The starting design was a helical minibinder of 93 residues that laid its second and fifth helices against a nucleotidyltransferase family protein from Parabacteroides.

Target sequence: MYIQQAIRKDVNRFTTICREHGIKTLYAFGSSVTDQFNPETSDIDLLVEMEDMEPMERGEKLLSLWDKLEAFFHRKVDLLTQKATTNPFLLQSINVTKLLLYDNQRKKVLI

Starting design: MTKKEKLRELIQTNPISEDAGFIIKLVRSIFKKAREEGLSVKELAKEILKLLKKAFVNKEIVEILEEEPLTLEDLYEILFATFRAAKKAKAAQ

The predicted pose of the binder on its target:
């Protein structure tokens, strides 16, 4: 899969981004994790859960994370949070396709 | 349905009315201002509210934004949904 190959090329940078932004978990989902991903045109769909932190810090870190992930993958990223996933059709799509990329309790990228 | 639930639905179904690039820049500038000026939670919430009222012309959206007691977390949900929509609209140009 494109996403796993991209991360494997620079695992340390990816892990550093996740740690610096206080990420609890990061998932890819949707077409991003299927054979239908088009490296030339497709956005990467990501779902993030962040650690507890002050609301002011979380807002700033979410925006920074979005930028850093787009820079890492050299393409547009559609970044969702757990609160943004209240739509049941979106939740179903995420749960069917989601792929764990990072979990801070395991302290390594999971490919 | 609650007014918060109605707001979420309205944001999803109403396109932003301002230039997408401008909205993206405004979102970034709010957090830069918050950091540089040391905005309180209340001050940051006011800045977000101003942005959201610029982003949408739908009267029902504006009425809920003005009348409902929204927390900063409520406002972040809407703000980042708006930011996501603006980024998609700009990419389509």
């Amino acid at each position: 899969m494109y996403i796993q190959q991209a991360i494997r090329k620079d695992v340390n940078r990816f892990t550093t981004i996740c740690r610096e932004h206080g990420i609890k978990t990061l998932y890819a989902f949707g077409s991003s994790v299927t054979d239908q991903f088009n490296p030339e045109t497709s956005d990467i769909d990501l779902l993030v859960e962040m650690e507890d932190m002050e609301p002011m810090e979380r807002g700033e870190k979410l925006l920074s994370l979005w930028d850093k992930l787009e820079a890492f993958f050299h393409r547009k990223v559609d970044l969702l949070t757990q609160k943004a996933t209240t739509n049941p059709f979106l939740l179903q799509s995420i749960n069917v396709t989601k792929l764990l990329l990072y979990d801070n309790q395991r302290k390594k990228v999971l490919i | 349905m609650t007014k918060k639930e109605k707001l979420r639905e309205l944001i999803q179904t109403n396109p932003i009315s301002e230039d997408a690039g401008f909205i993206i820049k405004l979102v970034r500038s709010i957090f830069k201002k918050a950091r540089e000026e040391g905005l309180s939670v209340k001050e940051l919430a006011k800045e977000i509210l101003k942005l959201l009222k610029k982003a949408f012309v739908n009267k029902e959206i504006v009425e809920i934004l003005e009348e409902e007691p929204l927390t900063l977390e409520d406002l972040y949900e809407i703000l980042f949904a708006t930011f996501r929509a603006a980024k998609k609209a700009k990419a389509a140009q």

At the centre, binder Phe31, Tyr76, Phe80 and Phe83 covered a helical surface running from target Pro55 to Trp66. Around them, binder Arg28, Arg35, Glu73 and Lys87 formed salt bridges with target Asp67, Glu60, Arg58 and Glu70, respectively, while binder Arg84 and Lys88 both paired with Asp78 on a target strand.

All structures and outcomes described here were computed, and none was measured in an assay. Each mutant was made from, and compared with, the best design so far, called the parent.

## Mutant 1

Changing arginine 28 to lysine, glutamate 73 to asparagine and lysine 88 to leucine gave a much poorer predicted binder. Lys28 still paired with target Asp67, although it no longer lay against Leu63. The two neutral replacements gave up salt bridges to target Arg58 and Asp78, which seemed the likelier cost.

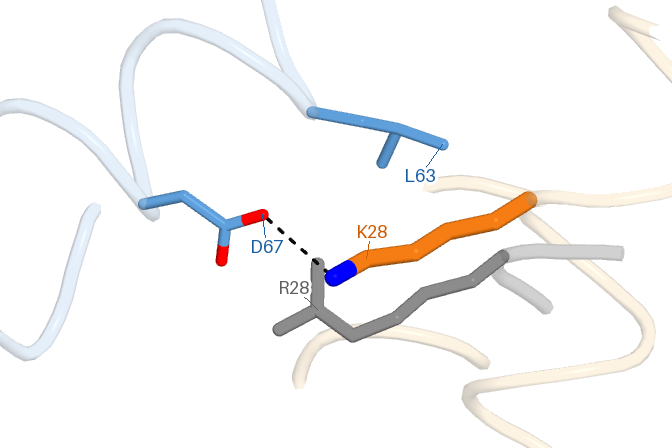
Arginine 28 to lysine near target Leu63 and Asp67, with the old side chain gray, the new one orange and target residues blue. These views use one predicted model apiece and draw its polar contacts as dashes; the discussion ignores those that don't recur across predictions.

## Mutant 2

With arginine 35 changed to lysine, leucine 39 to glycine and glutamate 73 to aspartate, the design was a better predicted binder and became the parent. Lys35 kept the bridge to target Glu60 and added packing on Met56, while Gly39, in a loop, made no steady contact. The shorter Asp73 paired with both target Arg58 and Lys83, and binder Glu77 also reached Lys83. Fuller pairing with this basic patch may have helped.

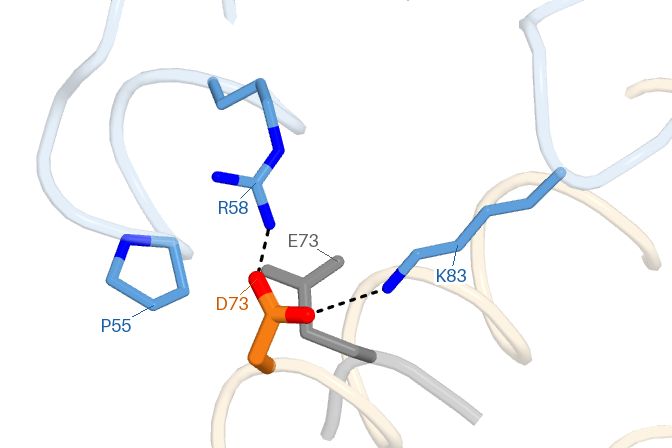
Glutamate 73 to aspartate, with target Pro55, Arg58 and Lys83.

## Mutant 3

Phenylalanine 31 to glutamate, together with glutamate 77 to tyrosine, produced a far poorer predicted binder. The complex could not be modelled with confidence, so the new contacts were unknown. In the parent, Phe31 had covered target Gly59, Glu60 and Leu63, and Glu77 had paired with Lys83. An acid at position 31 would plausibly both remove nonpolar cover and repel target Glu60.

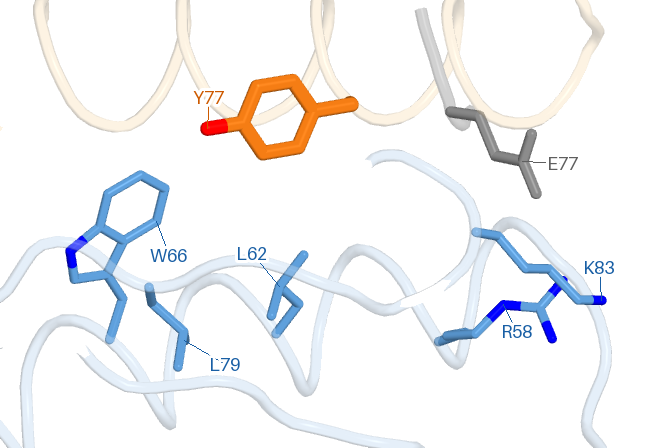
Glutamate 77 to tyrosine, with target Arg58, Leu62, Trp66, Leu79 and Lys83.

## Mutant 4

Arginine 28 to aspartate, phenylalanine 31 to methionine and phenylalanine 80 to tyrosine left predicted binding about level. Asp28 lost the bridge to target Asp67, but binder Lys87 picked up that partner. Met31 remained on target Gly59 and Glu60, trading Leu63 for Met56. Tyr80 preserved the ring's packing and added a hydrogen bond to the backbone of target Leu79. Gains and losses may have cancelled.

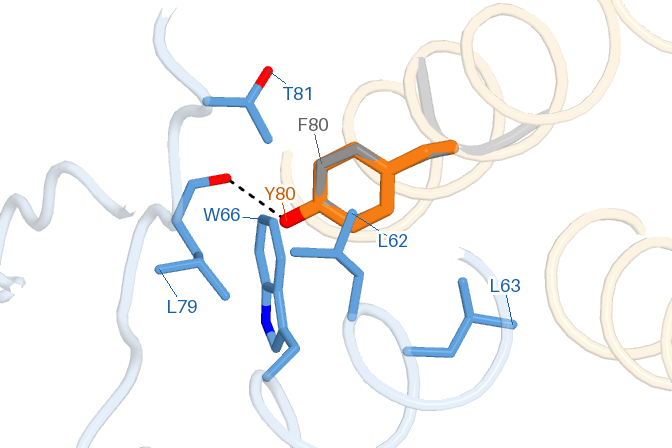
Phenylalanine 80 to tyrosine, with target Leu62, Leu63, Trp66, Leu79 and Thr81.

## Mutant 5

Returning glycine 39 to leucine and changing alanine 81 to leucine yielded a better predicted binder, which replaced the parent. Direct contacts explained little, since Leu39 had no steady partner and Leu81 only grazed target Ala84. Elsewhere, binder Lys87 gained a bridge to target Asp67, while Glu77 lost its bridge to Lys83 and Phe80 left Leu63. The effect may have been indirect.

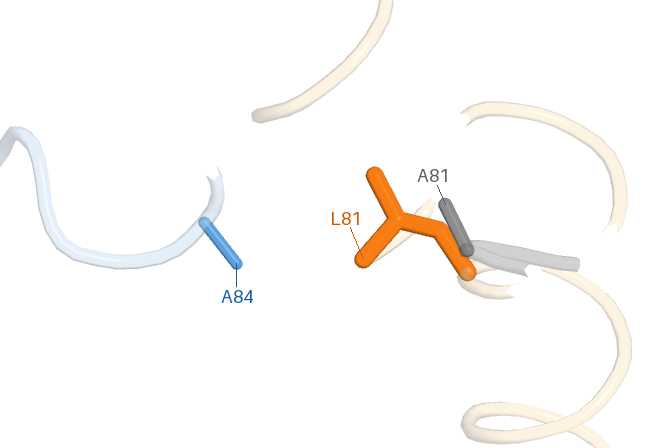
Alanine 81 to leucine, beside target Ala84.

## Mutant 6

The combination of alanine 34 to glutamine and tyrosine 76 to valine was neither a better nor a poorer predicted binder. Gln34 settled against target Met56 as binder Lys35 left it. Val76 touched target Pro55 and Met56 just as the tyrosine had, suggesting that a small nonpolar side chain could serve at this end of the site.

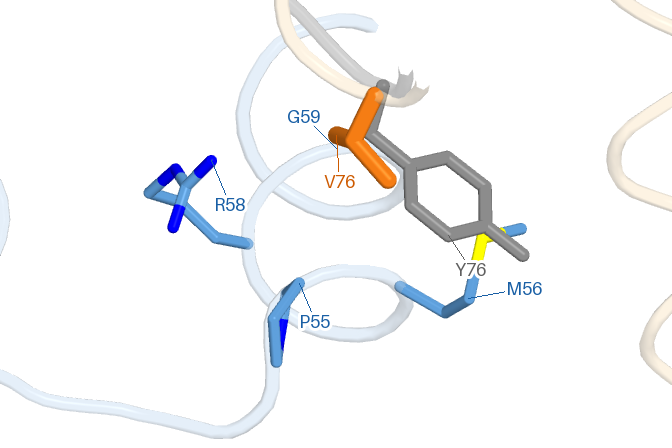
Tyrosine 76 to valine, with target Pro55, Met56, Arg58 and Gly59.

## Mutant 7

A poorer predicted binder resulted from changing lysine 35 to histidine and leucine 72 to tyrosine. The largely uncharged His35 offered target Glu60 a hydrogen bond in place of a salt bridge, and Tyr72 packed against target Pro55. Binder Glu36 came close to the like charge of Glu60, and the bridges from Asp73 to target Lys83 and Lys87 to target Asp67 disappeared. The added packing apparently did not offset these wider disturbances.

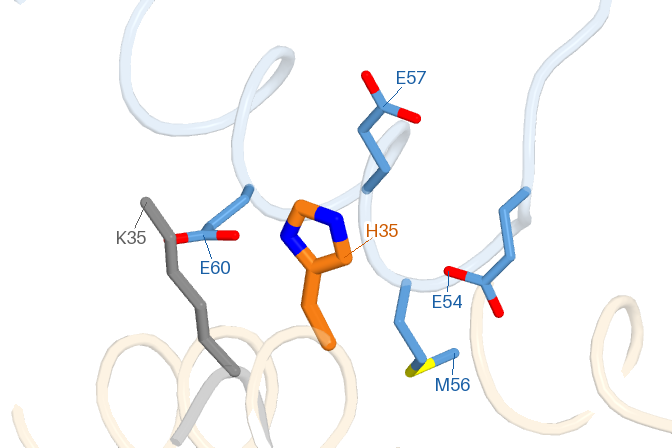
Lysine 35 to histidine, with target Glu54, Met56, Glu57 and Glu60.

## Mutant 8

This mutant combined glutamate 77 to tyrosine, arginine 84 to phenylalanine and lysine 88 to aspartate, and was a poorer predicted binder. Both original bridges to target Asp78 vanished and the binder shifted. Tyr77 now lay along the target strand, Phe84 moved onto the helix around Trp66, and Asp88 paired with target Lys76. Binder Arg8 took over Asp78, but the new arrangement seemed an incomplete substitute for the old.

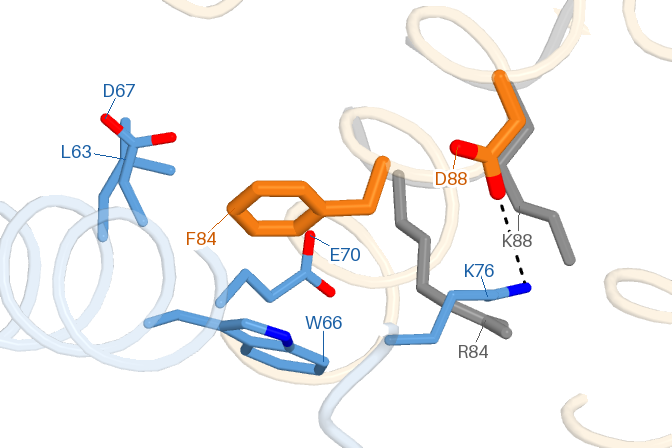
Arginine 84 to phenylalanine and lysine 88 to aspartate, with the old binder laid onto the new pose near target Leu63, Trp66, Asp67, Glu70 and Lys76.

## Mutant 9

Changing valine 27 to methionine and phenylalanine 83 to isoleucine made the design a much poorer predicted binder. Position 27 only brushed target Leu63 in either form. Phe83 had spanned target Leu63 and Trp66, whereas Ile83 reached only Trp66. A broad, flat ring probably covered this surface better than a branched side chain, although neither change was tested alone.

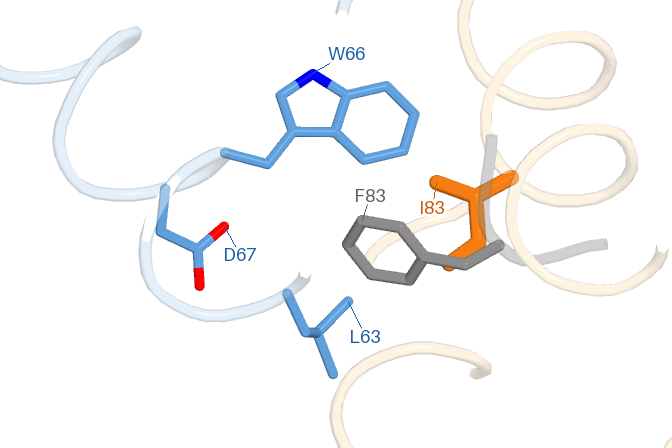
Phenylalanine 83 to isoleucine, with target Leu63, Trp66 and Asp67.

## Mutant 10

Phenylalanine 31 to asparagine and glutamate 77 to lysine together gave a far poorer predicted binder. Asn31 formed a hydrogen bond to target Glu60 but no longer covered Gly59 or Leu63. Lys77 placed a positive charge beside target Lys83, and the bridges from binder Asp73 and Arg28 to Lys83 and Asp67 were lost. Reduced packing and repulsion could both have contributed.

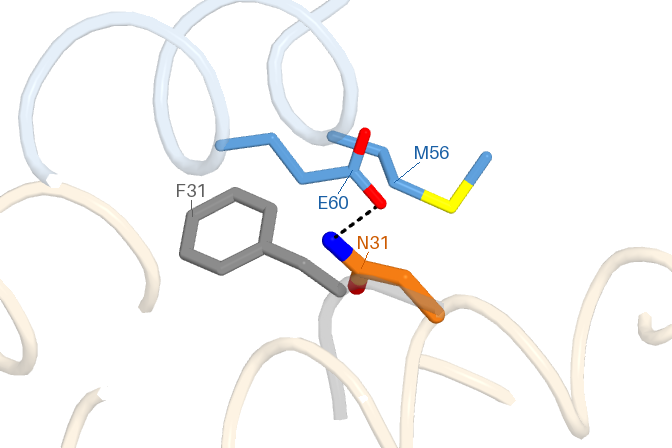
Phenylalanine 31 to asparagine near target Met56 and Glu60, with the old binder laid onto the new pose.

## Mutant 11

Predicted binding was essentially unchanged by lysine 3 to glutamate, lysine 35 to arginine and lysine 88 to arginine. Position 3 had no steady contact with the target. Arg35 and Arg88 reproduced the lysines' packing and their bridges to target Glu60 and Asp78, so either long basic side chain appeared suitable.

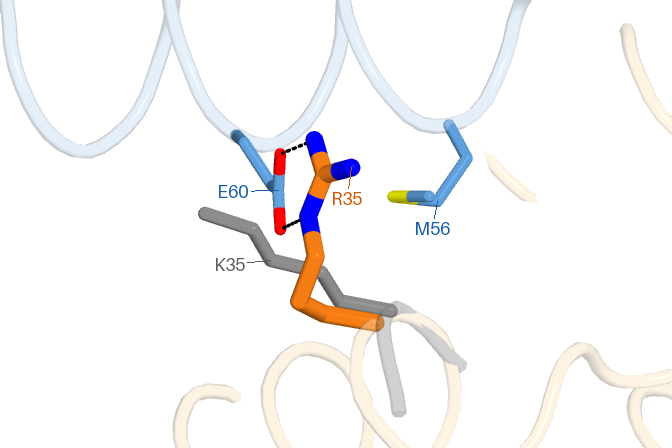
Lysine 35 to arginine, with target Met56 and Glu60.

## Mutant 12

The mutant carrying phenylalanine 31 to leucine, phenylalanine 80 to histidine and phenylalanine 83 to tyrosine was a much poorer predicted binder. Leu31 lost the ring's contacts and merely skimmed target Met56. His80 and Tyr83 retained most of their packing and formed hydrogen bonds to the target's Leu79 backbone and Asp67, respectively. These bonds seemingly could not repay a thinner, more polar core and the loss of bridges from binder Lys87 and Lys88 to target Asp67 and Asp78.

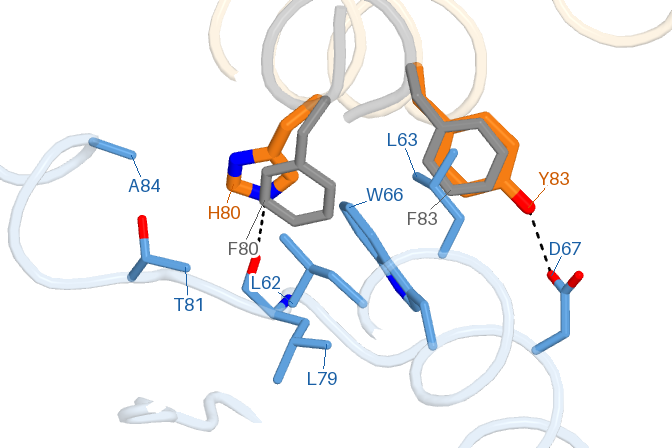
Phenylalanine 80 to histidine and phenylalanine 83 to tyrosine, with target Leu62, Leu63, Trp66, Asp67, Leu79, Thr81 and Ala84.

## Mutant 13

Changing arginine 84 to glutamine and lysine 88 to methionine left a far poorer predicted binder. Gln84 stayed on target Trp66 but lost Leu80, and Met88 scarcely reached Asp78. Both salt bridges to that target aspartate were gone, with little else disturbed. Since the replacements were also fairly long, the result pointed to charge as the important property.

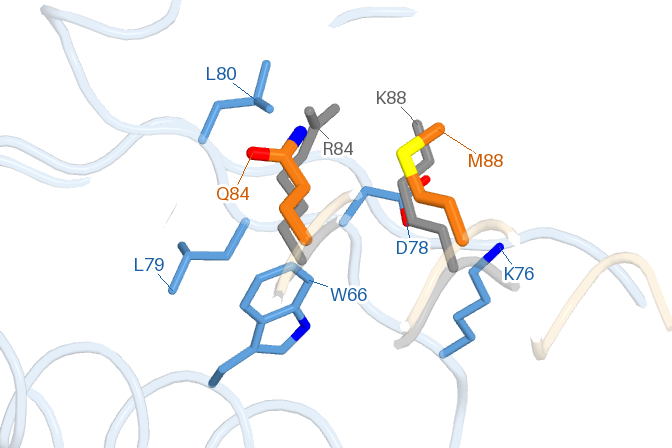
Arginine 84 to glutamine and lysine 88 to methionine, with target Trp66, Lys76, Asp78, Leu79 and Leu80.

## Mutant 14

With arginine 28 changed to asparagine and tyrosine 76 to phenylalanine, the design was a comparable predicted binder. Asn28 gave up its bridge to target Asp67, which binder Lys87 still served. Phe76 maintained the packing on target Pro55 and Met56. Neither the charge at 28 nor the hydroxyl at 76 appeared essential.

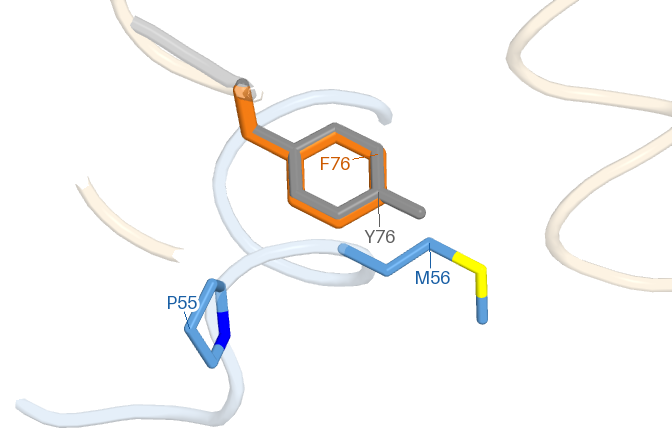
Tyrosine 76 to phenylalanine, with target Pro55 and Met56.

## Mutant 15

Phenylalanine 31 to valine and lysine 35 to glutamine made no clear difference to predicted binding. Val31 held on to target Glu60 and Leu63, and binder Tyr76 took over Gly59, perhaps compensating for the missing ring. Gln35 kept its packing on target Met56 without the bridge to Glu60, suggesting that this bridge was dispensable.

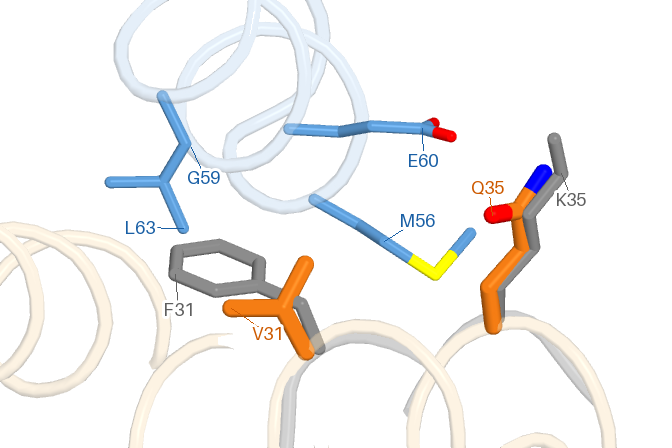
Phenylalanine 31 to valine and lysine 35 to glutamine, with target Met56, Gly59, Glu60 and Leu63.

## Mutant 16

Arginine 8 to tyrosine, phenylalanine 31 to isoleucine and glutamate 77 to serine produced a much poorer predicted binder. The pose shifted, with Tyr8 against target Ala84 and Ser77 hydrogen bonded to target Thr81 and the Ala84 backbone. Ile31 touched only target Gly59, and binder Asp73 lost its bridge to Lys83. Because valine had been tolerated at 31, the loss of that ring alone seemed an insufficient explanation.

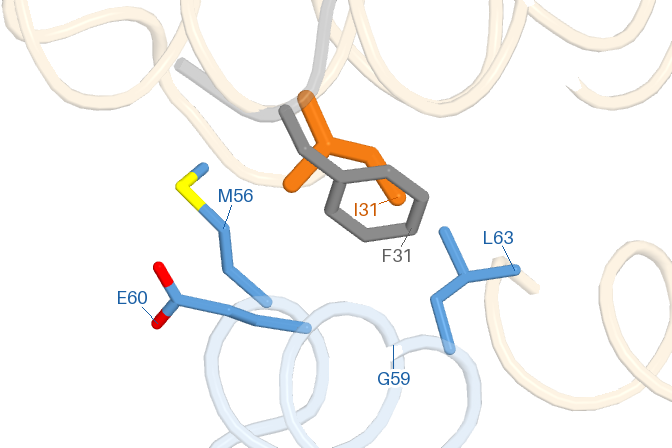
Phenylalanine 31 to isoleucine, with target Met56, Gly59, Glu60 and Leu63.

## Mutant 17

A far poorer predicted binder came from changing arginine 28 to phenylalanine and phenylalanine 31 to glutamine. Phe28 covered target Gly59, Glu60 and Leu63, the former partners of Phe31, while Gln31 touched Met56 and hydrogen bonded to Glu60. Target Asp67 lost its bridges to both binder positions 28 and 87. Supplying the ring from one helical turn away thus seemed unable to make up for the other losses.

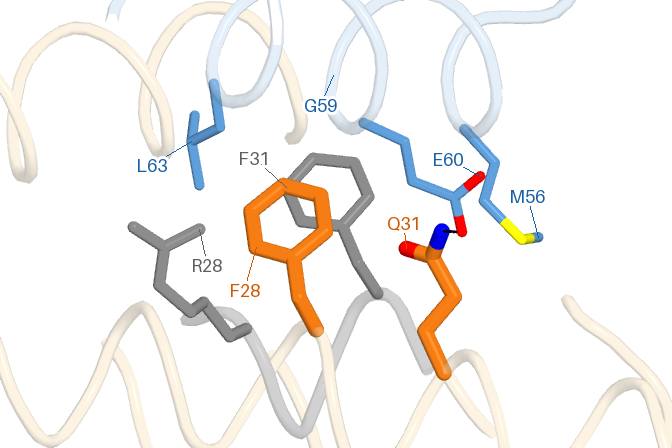
Arginine 28 to phenylalanine and phenylalanine 31 to glutamine, with the old binder laid onto the new pose near target Met56, Gly59, Glu60 and Leu63.

## Mutant 18

Changing phenylalanine 31 to tyrosine and phenylalanine 80 to leucine resulted in a much poorer predicted binder. The binder shifted, carrying Tyr31 to target Leu63 and Ser64 and pulling Tyr76 off Pro55 and Met56. Leu80 lay on target Leu79, Leu80 and Ala84, away from Leu62 and Trp66. The two original rings may have helped hold the helices in register.

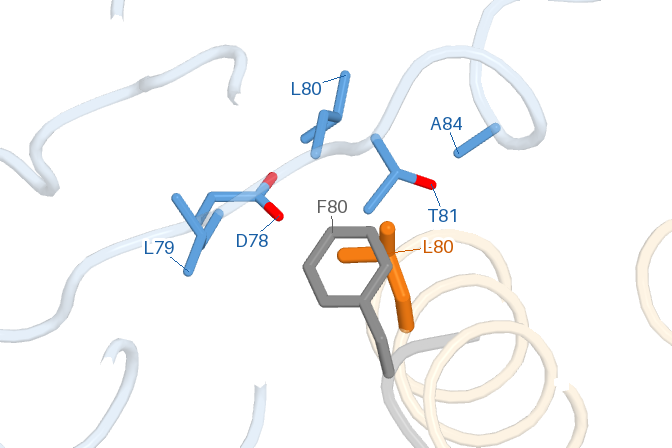
Phenylalanine 80 to leucine, with the old binder laid onto the new pose near target Asp78, Leu79, Leu80, Thr81 and Ala84.

## The final design and what the target favored

The best design was mutant 5, a far better predicted binder than the start, with a confidently modelled interface. It carried arginine 35 to lysine, glutamate 73 to aspartate and alanine 81 to leucine.

Final design: MTKKEKLRELIQTNPISEDAGFIIKLVRSIFKKAKEEGLSVKELAKEILKLLKKAFVNKEIVEILEEEPLTLDDLYEILFLTFRAAKKAKAAQ

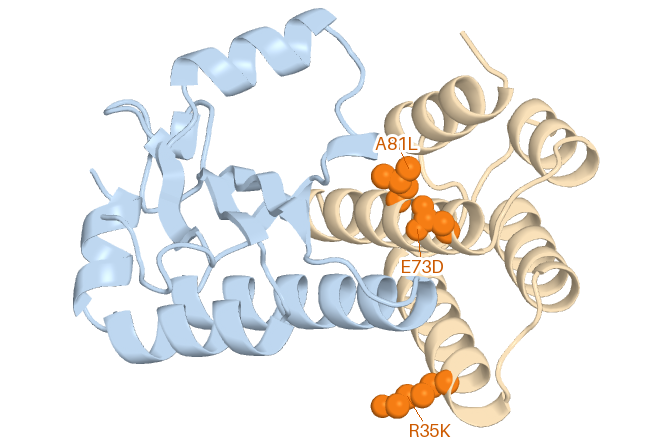
The whole final complex, with the target pale blue, the binder pale orange and side chains that differ from the start as orange spheres.

Because changes always came in groups, each position's role remained an inference. The predictions favored an aromatic centre, with binder Phe83 across target Leu63 and Trp66, and phenylalanine or tyrosine at 80 against Leu62 and Trp66. At binder position 31 they favored phenylalanine over target Gly59, Glu60 and Leu63. Methionine and valine were tolerated there, but leucine and isoleucine appeared only in poorer mutants, so hydrophobicity was no guarantee.

Around this centre, the predictions favored complementary charge: Arg84 and a basic residue at 88 for target Asp78, Lys87 for target Asp67 and Glu70, and an acid at 73, aspartate in the best design, for target Arg58 and Lys83. Binder positions 28, 35 and 76 were more permissive, although 76 stayed hydrophobic in every mutant.

The predictions argued against removing the positive charges facing target Asp78, placing polar residues at binder position 31, replacing binder Glu77, notably with a lysine beside target Lys83, and trading central packing for extra hydrogen bonds.